Client: This site on a bacterial RNA-binding S4 domain-containing protein sets a strand edge, with backbone groups needing hydrogen-bond partners, beside greasy and charged side chains. How does a minibinder satisfy both?

Target: METTKVKIRIDKYLWAICLFKTRTLATEACDKGKVKWNGTAVKASKNVHLGEEYEVKTEAKKWVIKVTGLLDARVQY

Starting binder: MEEKTVTFKEFRKFMDELQKELDSRYEVGEIRIVVDGNIIEIEIELYEKNEDGSEKKSYPLKRKIRFKVKKDQ

Consultant: The starting design lays its second strand along that edge and its first helix against the target's Cys18 and Trp63. Every structure and binding effect here is computed, not measured. Each trial alters the binder and is compared with the incumbent, the best design so far.

Client: Ile33, on the second strand, touches target Trp63 and pairs with the backbone of Val64 and Lys66. Is leucine in its place likely to make the binder stickier?

Consultant: Yes, likely stickier, so it becomes the incumbent. Leucine keeps those contacts and adds target Ile65. Branching farther from the backbone probably fits this hydrophobic patch better.

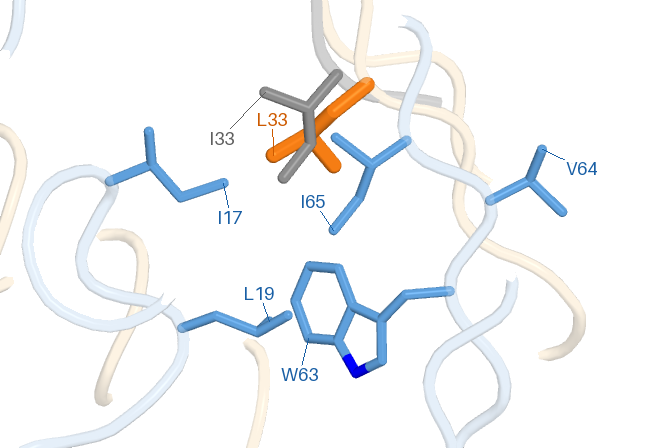
Leucine in place of Ile33 near target Trp63 and Ile65, with the old side chain gray, the new orange and target residues blue. Each close-up shows one of several predicted models, with close polar atoms joined by dashes; the text counts only contacts that most of the models share.

Client: Nearby Ile31 touches target Trp63 and pairs with Lys62 and Val64. Does a variant with phenylalanine there hold on more tightly?

Consultant: Seemingly not; its predicted grip loosens. The pose shifts, pairing moves to target Val64 and Lys66, and binder Arg32 loses its salt bridge to target Glu53. The ring may be too bulky for the original alignment.

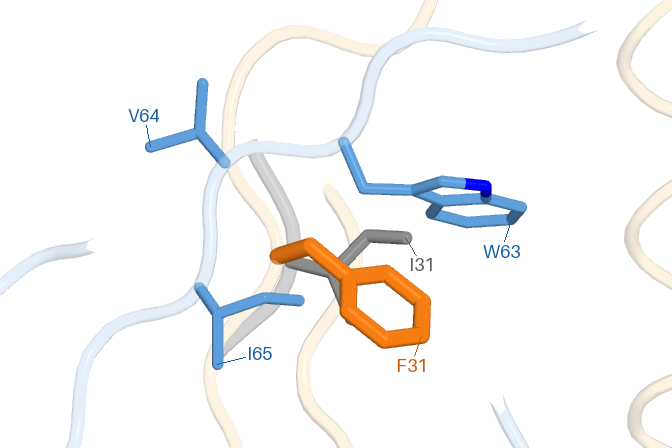
Phenylalanine in place of Ile31 near target Trp63, Val64 and Ile65, with the old binder laid onto the new pose.

Client: Asp36 ends that strand, against target Thr68. Is serine in its place bad news for binding?

Consultant: No, the prediction is neutral, so aspartate stays. Serine only grazes target Thr68 and Gly69, suggesting the acid contributes little.

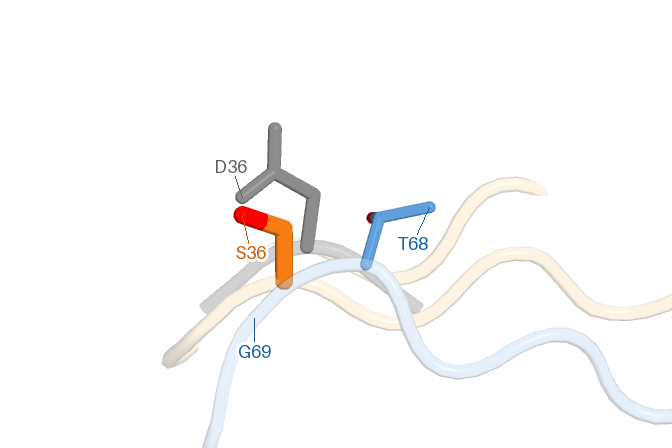
Serine in place of Asp36, with target Thr68 and Gly69.

Client: Met15, on the first helix, rests against target Cys18 and Trp63. Is alanine in its place better, worse or the same?

Consultant: Far worse in the prediction, with no reliable bound arrangement emerging. A methyl group presumably cannot fill the space that methionine's long, flexible side chain occupies between those residues.

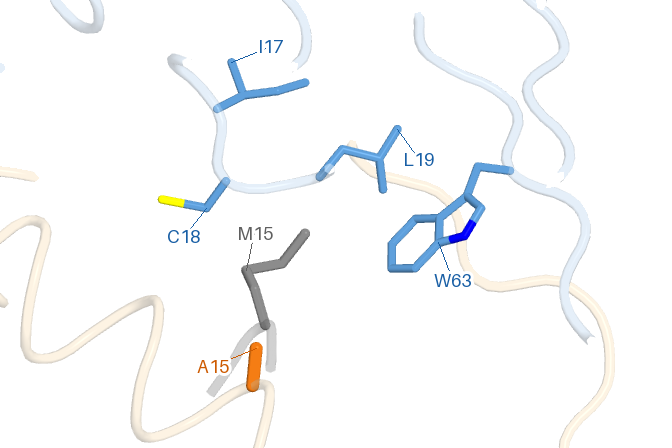
Alanine in place of Met15 near target Cys18 and Trp63, with the variant laid onto the earlier design's pose.

Client: Lys20, on the same helix, brushes target Lys61. Which bin does tyrosine there belong in: stronger binder, weaker binder or no change?

Consultant: No change predicted, and lysine stays. Tyrosine finds no lasting partner, so this position probably lies outside the working interface.

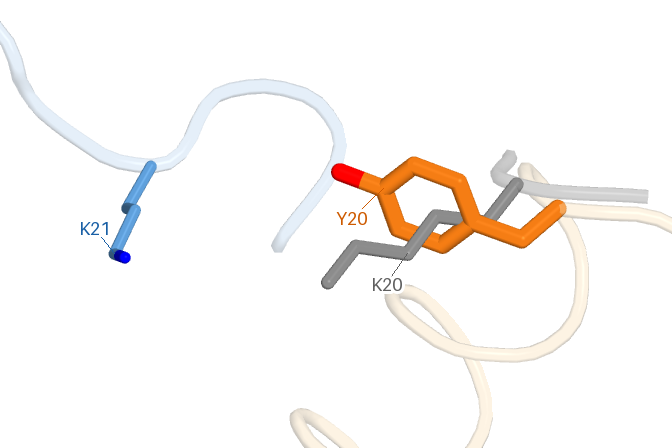
Tyrosine in place of Lys20, with target Lys21.

Client: Gly37, in the loop after the second strand, skims target Gly69. Would tyrosine there make the binder stickier?

Consultant: Yes, likely stickier, and it joins the incumbent. Tyrosine lightly touches target Gly69, Leu70 and Leu71, while binder Val35 gains a backbone hydrogen bond to target Thr68. The ring may help settle this end of the strand.

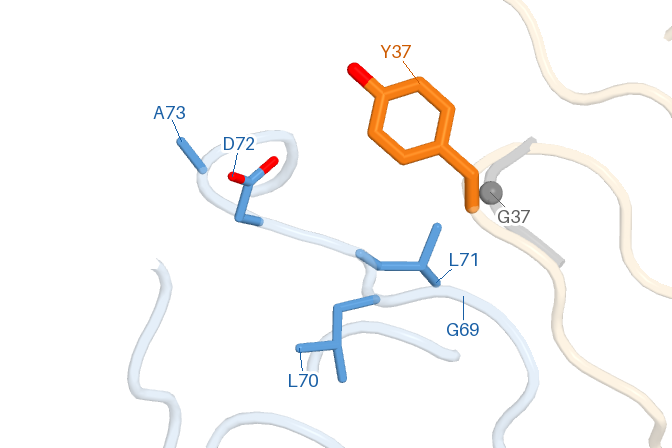
Tyrosine in place of Gly37, beside target Gly69, Leu70 and Leu71.

Client: Val69, on the fourth strand, has no persistent target contact. Does the binder hold tighter with asparagine there?

Consultant: Seemingly not; the modelled grip loosens. Asparagine finds no partner either, so the contacts don't explain it. It may simply suit the binder's own sheet less than valine does.

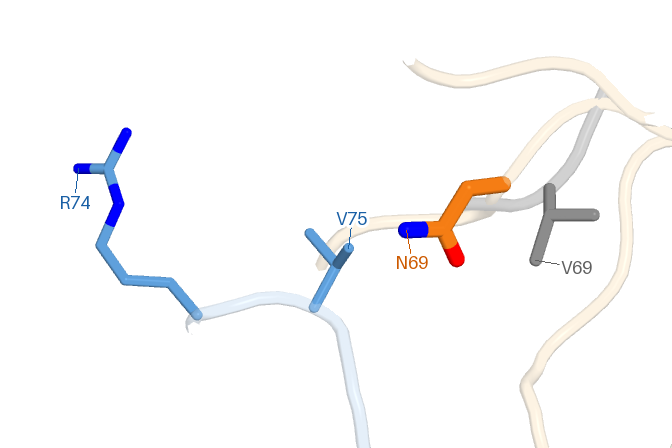
Asparagine in place of Val69, with target Arg74 and Val75.

Client: Val35 touches target Ile17 and bonds to the backbone of Lys66, Thr68 and Gly69. Is isoleucine in its place bad news?

Consultant: Yes, predicted binding suffers, even though isoleucine also reaches target Tyr13 and Leu71. The extra carbon might crowd a snug spot; more contacts need not mean a better fit.

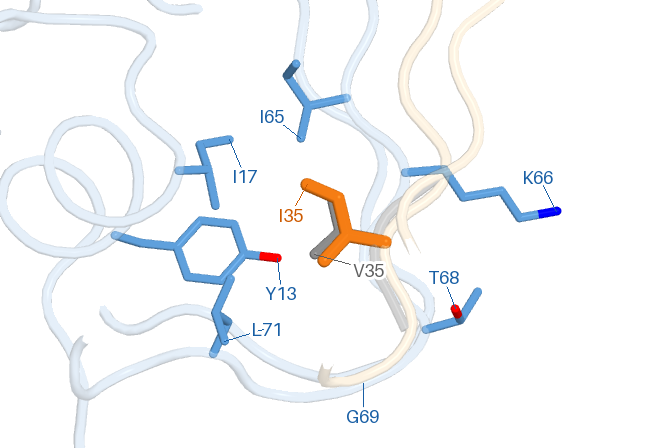
Isoleucine in place of Val35, among target Tyr13, Ile17 and Leu71.

Client: Leu18, on the first helix, leans on target Trp63. How does tyrosine there compare with the incumbent?

Consultant: Worse, by prediction. Tyrosine still meets Trp63, but binder Glu21 loses its salt bridge to target Lys61. The larger ring may disturb that neighboring pair.

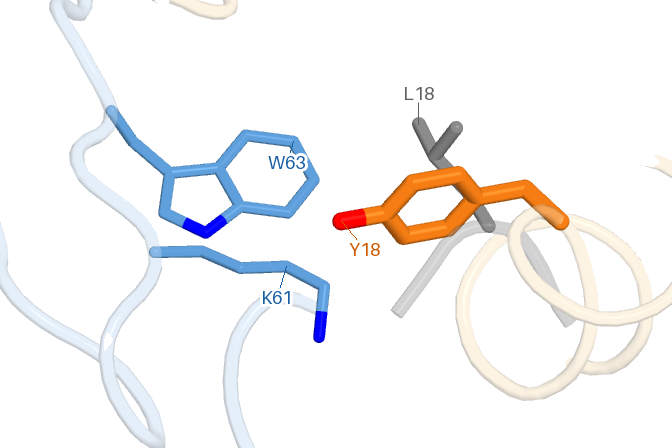
Tyrosine in place of Leu18, with target Lys61 and Trp63.

Client: Phe8, early in that helix, contacts target Cys18 and Val75. Sort tyrosine in its place: stronger, weaker or no change?

Consultant: A stronger predicted binder, and the new incumbent. The ring keeps Cys18, trades Val75 for Ala16 and hydrogen-bonds to the Ala16 backbone, probably through its added hydroxyl. Binder Arg12 also gains a bond to the target's Trp15 backbone. Both bonds plausibly anchor the helix.

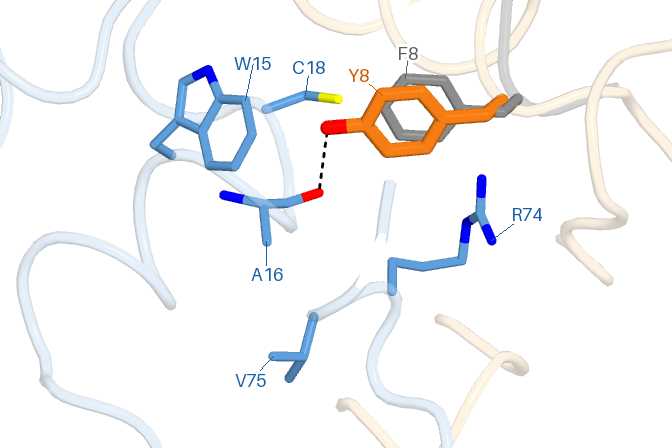
Tyrosine in place of Phe8, near target Trp15, Ala16 and Cys18.

Client: Asp36 now just grazes target Thr68 and Gly69. Is asparagine there likely to be stickier?

Consultant: No, likely unchanged, so it isn't kept. Asparagine sits closer against both, but as with serine, removing the charge seems to matter little.

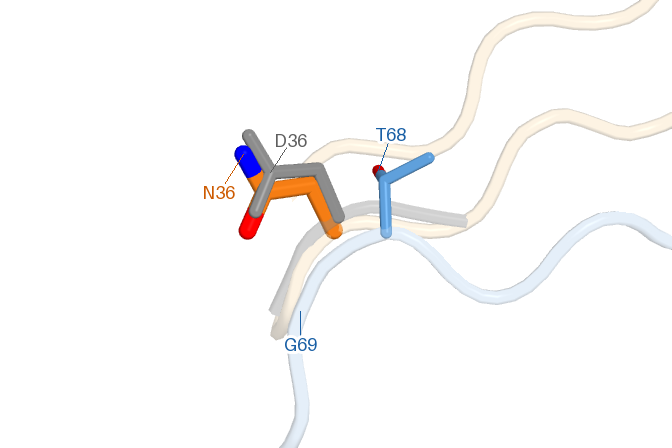
Asparagine in place of Asp36, with target Thr68 and Gly69.

Client: Val28, on the second strand, touches target Lys61. Does isoleucine there tighten the hold?

Consultant: Seemingly not; the computed grip stays similar, and valine remains. Isoleucine meets the same lysine, so its extra carbon apparently adds nothing useful.

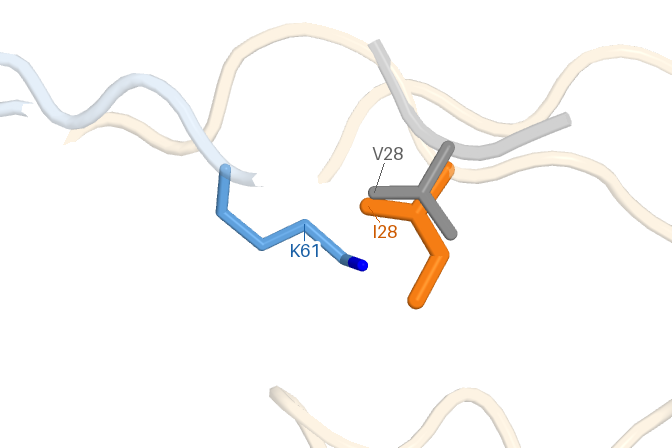
Isoleucine in place of Val28, with target Lys61.

Client: This trial combines asparagine in place of Asp36, aspartate in place of Glu41, proline in place of Glu55 and isoleucine in place of Lys70. Only Asp36 reaches the target, faintly, at Thr68 and Gly69. Is the set bad news?

Consultant: No, good news: predicted binding rises, and all four enter the incumbent. Their contacts hardly change, though binder Glu21 again lies against target Lys61. Asparagine alone was neutral, and no single substitution can take the credit. Loop proline and strand isoleucine could steady the binder's fold, but that is conjecture.

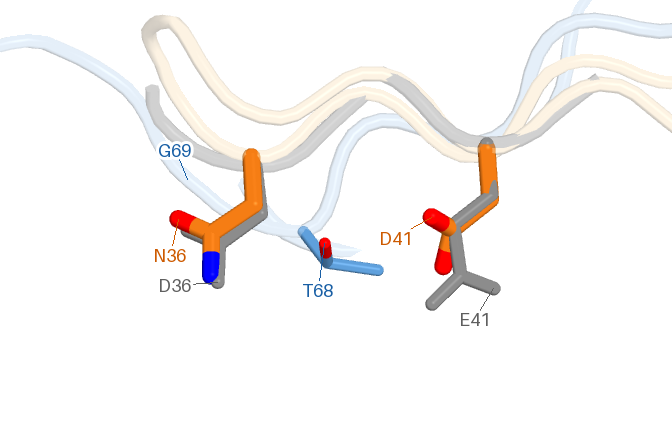
Asparagine in place of Asp36 and aspartate in place of Glu41, with target Thr68 and Gly69.

Client: Leu33 nestles against target Trp63 and Ile65. Is phenylalanine there better, worse or the same?

Consultant: Predicted to be far worse. The ring exchanges Trp63 for target Ile17, and binder Tyr37 loses a backbone bond to target Gly69 and contact with Leu71. Probably the patch suits leucine's shape, while a rigid ring displaces the strand's end.

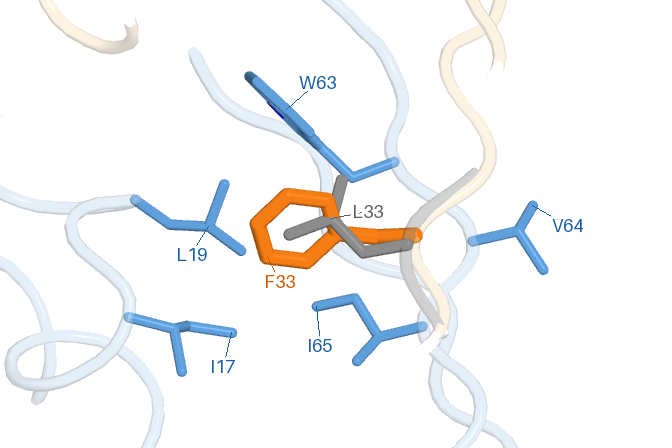
Phenylalanine in place of Leu33, among target Ile17, Trp63 and Ile65.

Client: Consider tryptophan in place of Phe11, glutamine in place of Lys20, glutamate in place of Leu33 and alanine in place of Val34. On the target, Phe11 touches Cys18, Lys20 brushes Lys61, Leu33 meets Trp63 and Ile65, and Val34 meets Thr68. Which bin?

Consultant: A far weaker predicted binder. Trp11 adds target Ile17, Gln20 has no stable partner, and Ala34 keeps Thr68. Glu33 retains backbone pairing but loses both hydrophobic contacts. A charge in that greasy patch is a plausible cause, though this trial cannot separate the four.

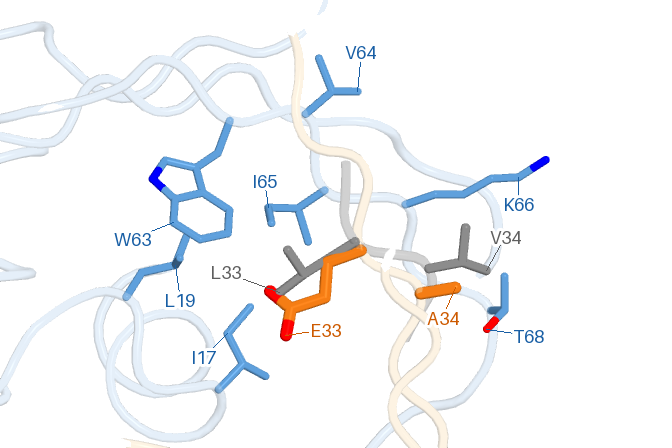
Glutamate in place of Leu33 and alanine in place of Val34, near target Trp63, Ile65 and Thr68.

Client: Glu30, on the second strand, lies against target Val64. Would glutamine there be stickier?

Consultant: No, likely unchanged, and glutamate stays. Glutamine keeps the contact, which presumably needs no charge.

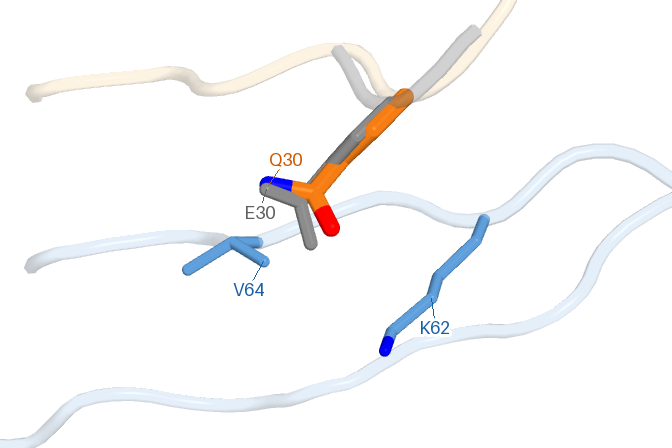
Glutamine in place of Glu30, with target Lys62 and Val64.

Client: Val34 touches target Thr68. Does tryptophan in its place hold on more tightly?

Consultant: Seemingly not; the predicted grip is similar, so valine stays. Tryptophan also reaches target Lys66, but this face of the strand is probably open enough to accept bulk without rewarding it.

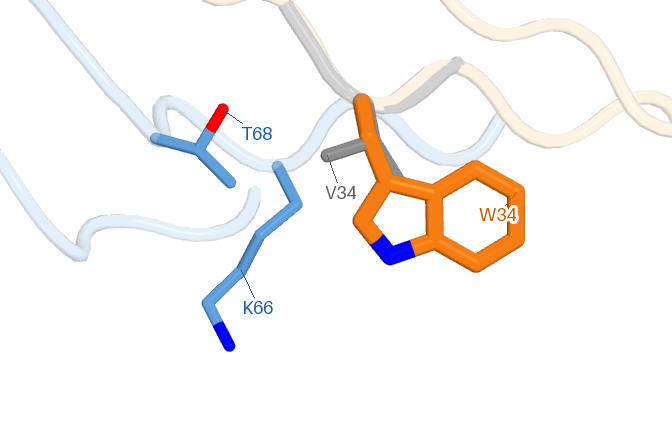
Tryptophan in place of Val34, with target Lys66 and Thr68.

Client: Arg12, on the first helix, touches target Cys18 and hydrogen-bonds to the backbone of Trp15 and Phe20. Is leucine there bad news?

Consultant: Yes, predicted binding suffers badly. Leucine keeps Cys18, but its side chain cannot donate hydrogen bonds. Binder Tyr8 also loses its hold on target Ala16, and a new salt bridge from binder Asp16 to target Lys21 evidently fails to compensate. Arginine probably positions the helix through those backbone carbonyls.

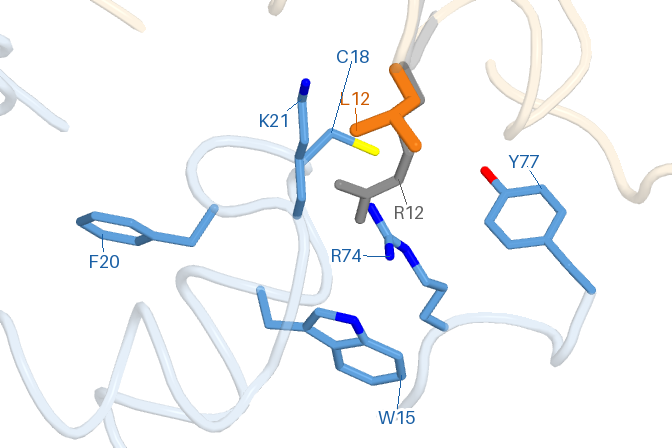
Leucine in place of Arg12, near target Trp15, Cys18 and Phe20.

Client: Which design comes out best overall?

Consultant: The one carrying Tyr8, Leu33, Asn36, Tyr37, Asp41, Pro55 and Ile70. It is predicted to bind far better than the start, with a confidently modelled interface.

Final binder: MEEKTVTYKEFRKFMDELQKELDSRYEVGEIRLVVNYNIIDIEIELYEKNEDGSPKKSYPLKRKIRFKVIKDQ

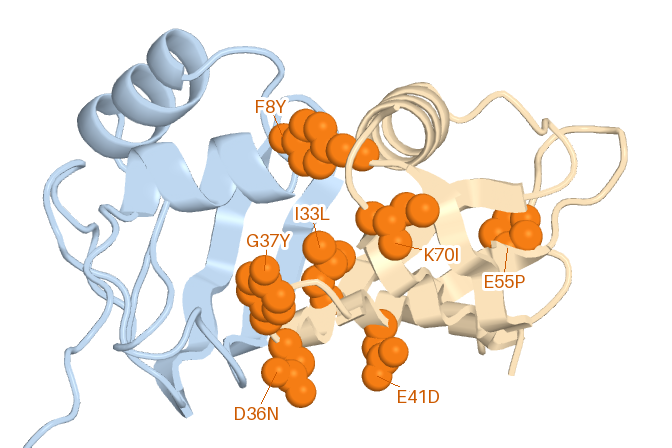
The whole final complex, with the target pale blue, the binder pale orange and side chains that differ from the start as orange spheres.

Client: What does this target want from a binder?

Consultant: The predictions favor a strand paired along the target from Lys62 to Gly69, with moderately sized aliphatic side chains: binder Ile31 and Leu33 against target Trp63, and Val35 against target Ile17. Tyr37 extends the interface to target Leu71. On the helix, they favor Met15 and Leu18 against target Trp63, with Tyr8 and Arg12 donating hydrogen bonds to the target backbone around Cys18.

Binder positions 20, 28, 30, 34 and 36 tolerate the single substitutions tried. The predictions argue against aromatic rings at 18, 31 or 33, extra bulk at 35, alanine at 15, asparagine at 69, losing the hydrogen-bond donor at 12 and, less certainly, a charge at 33.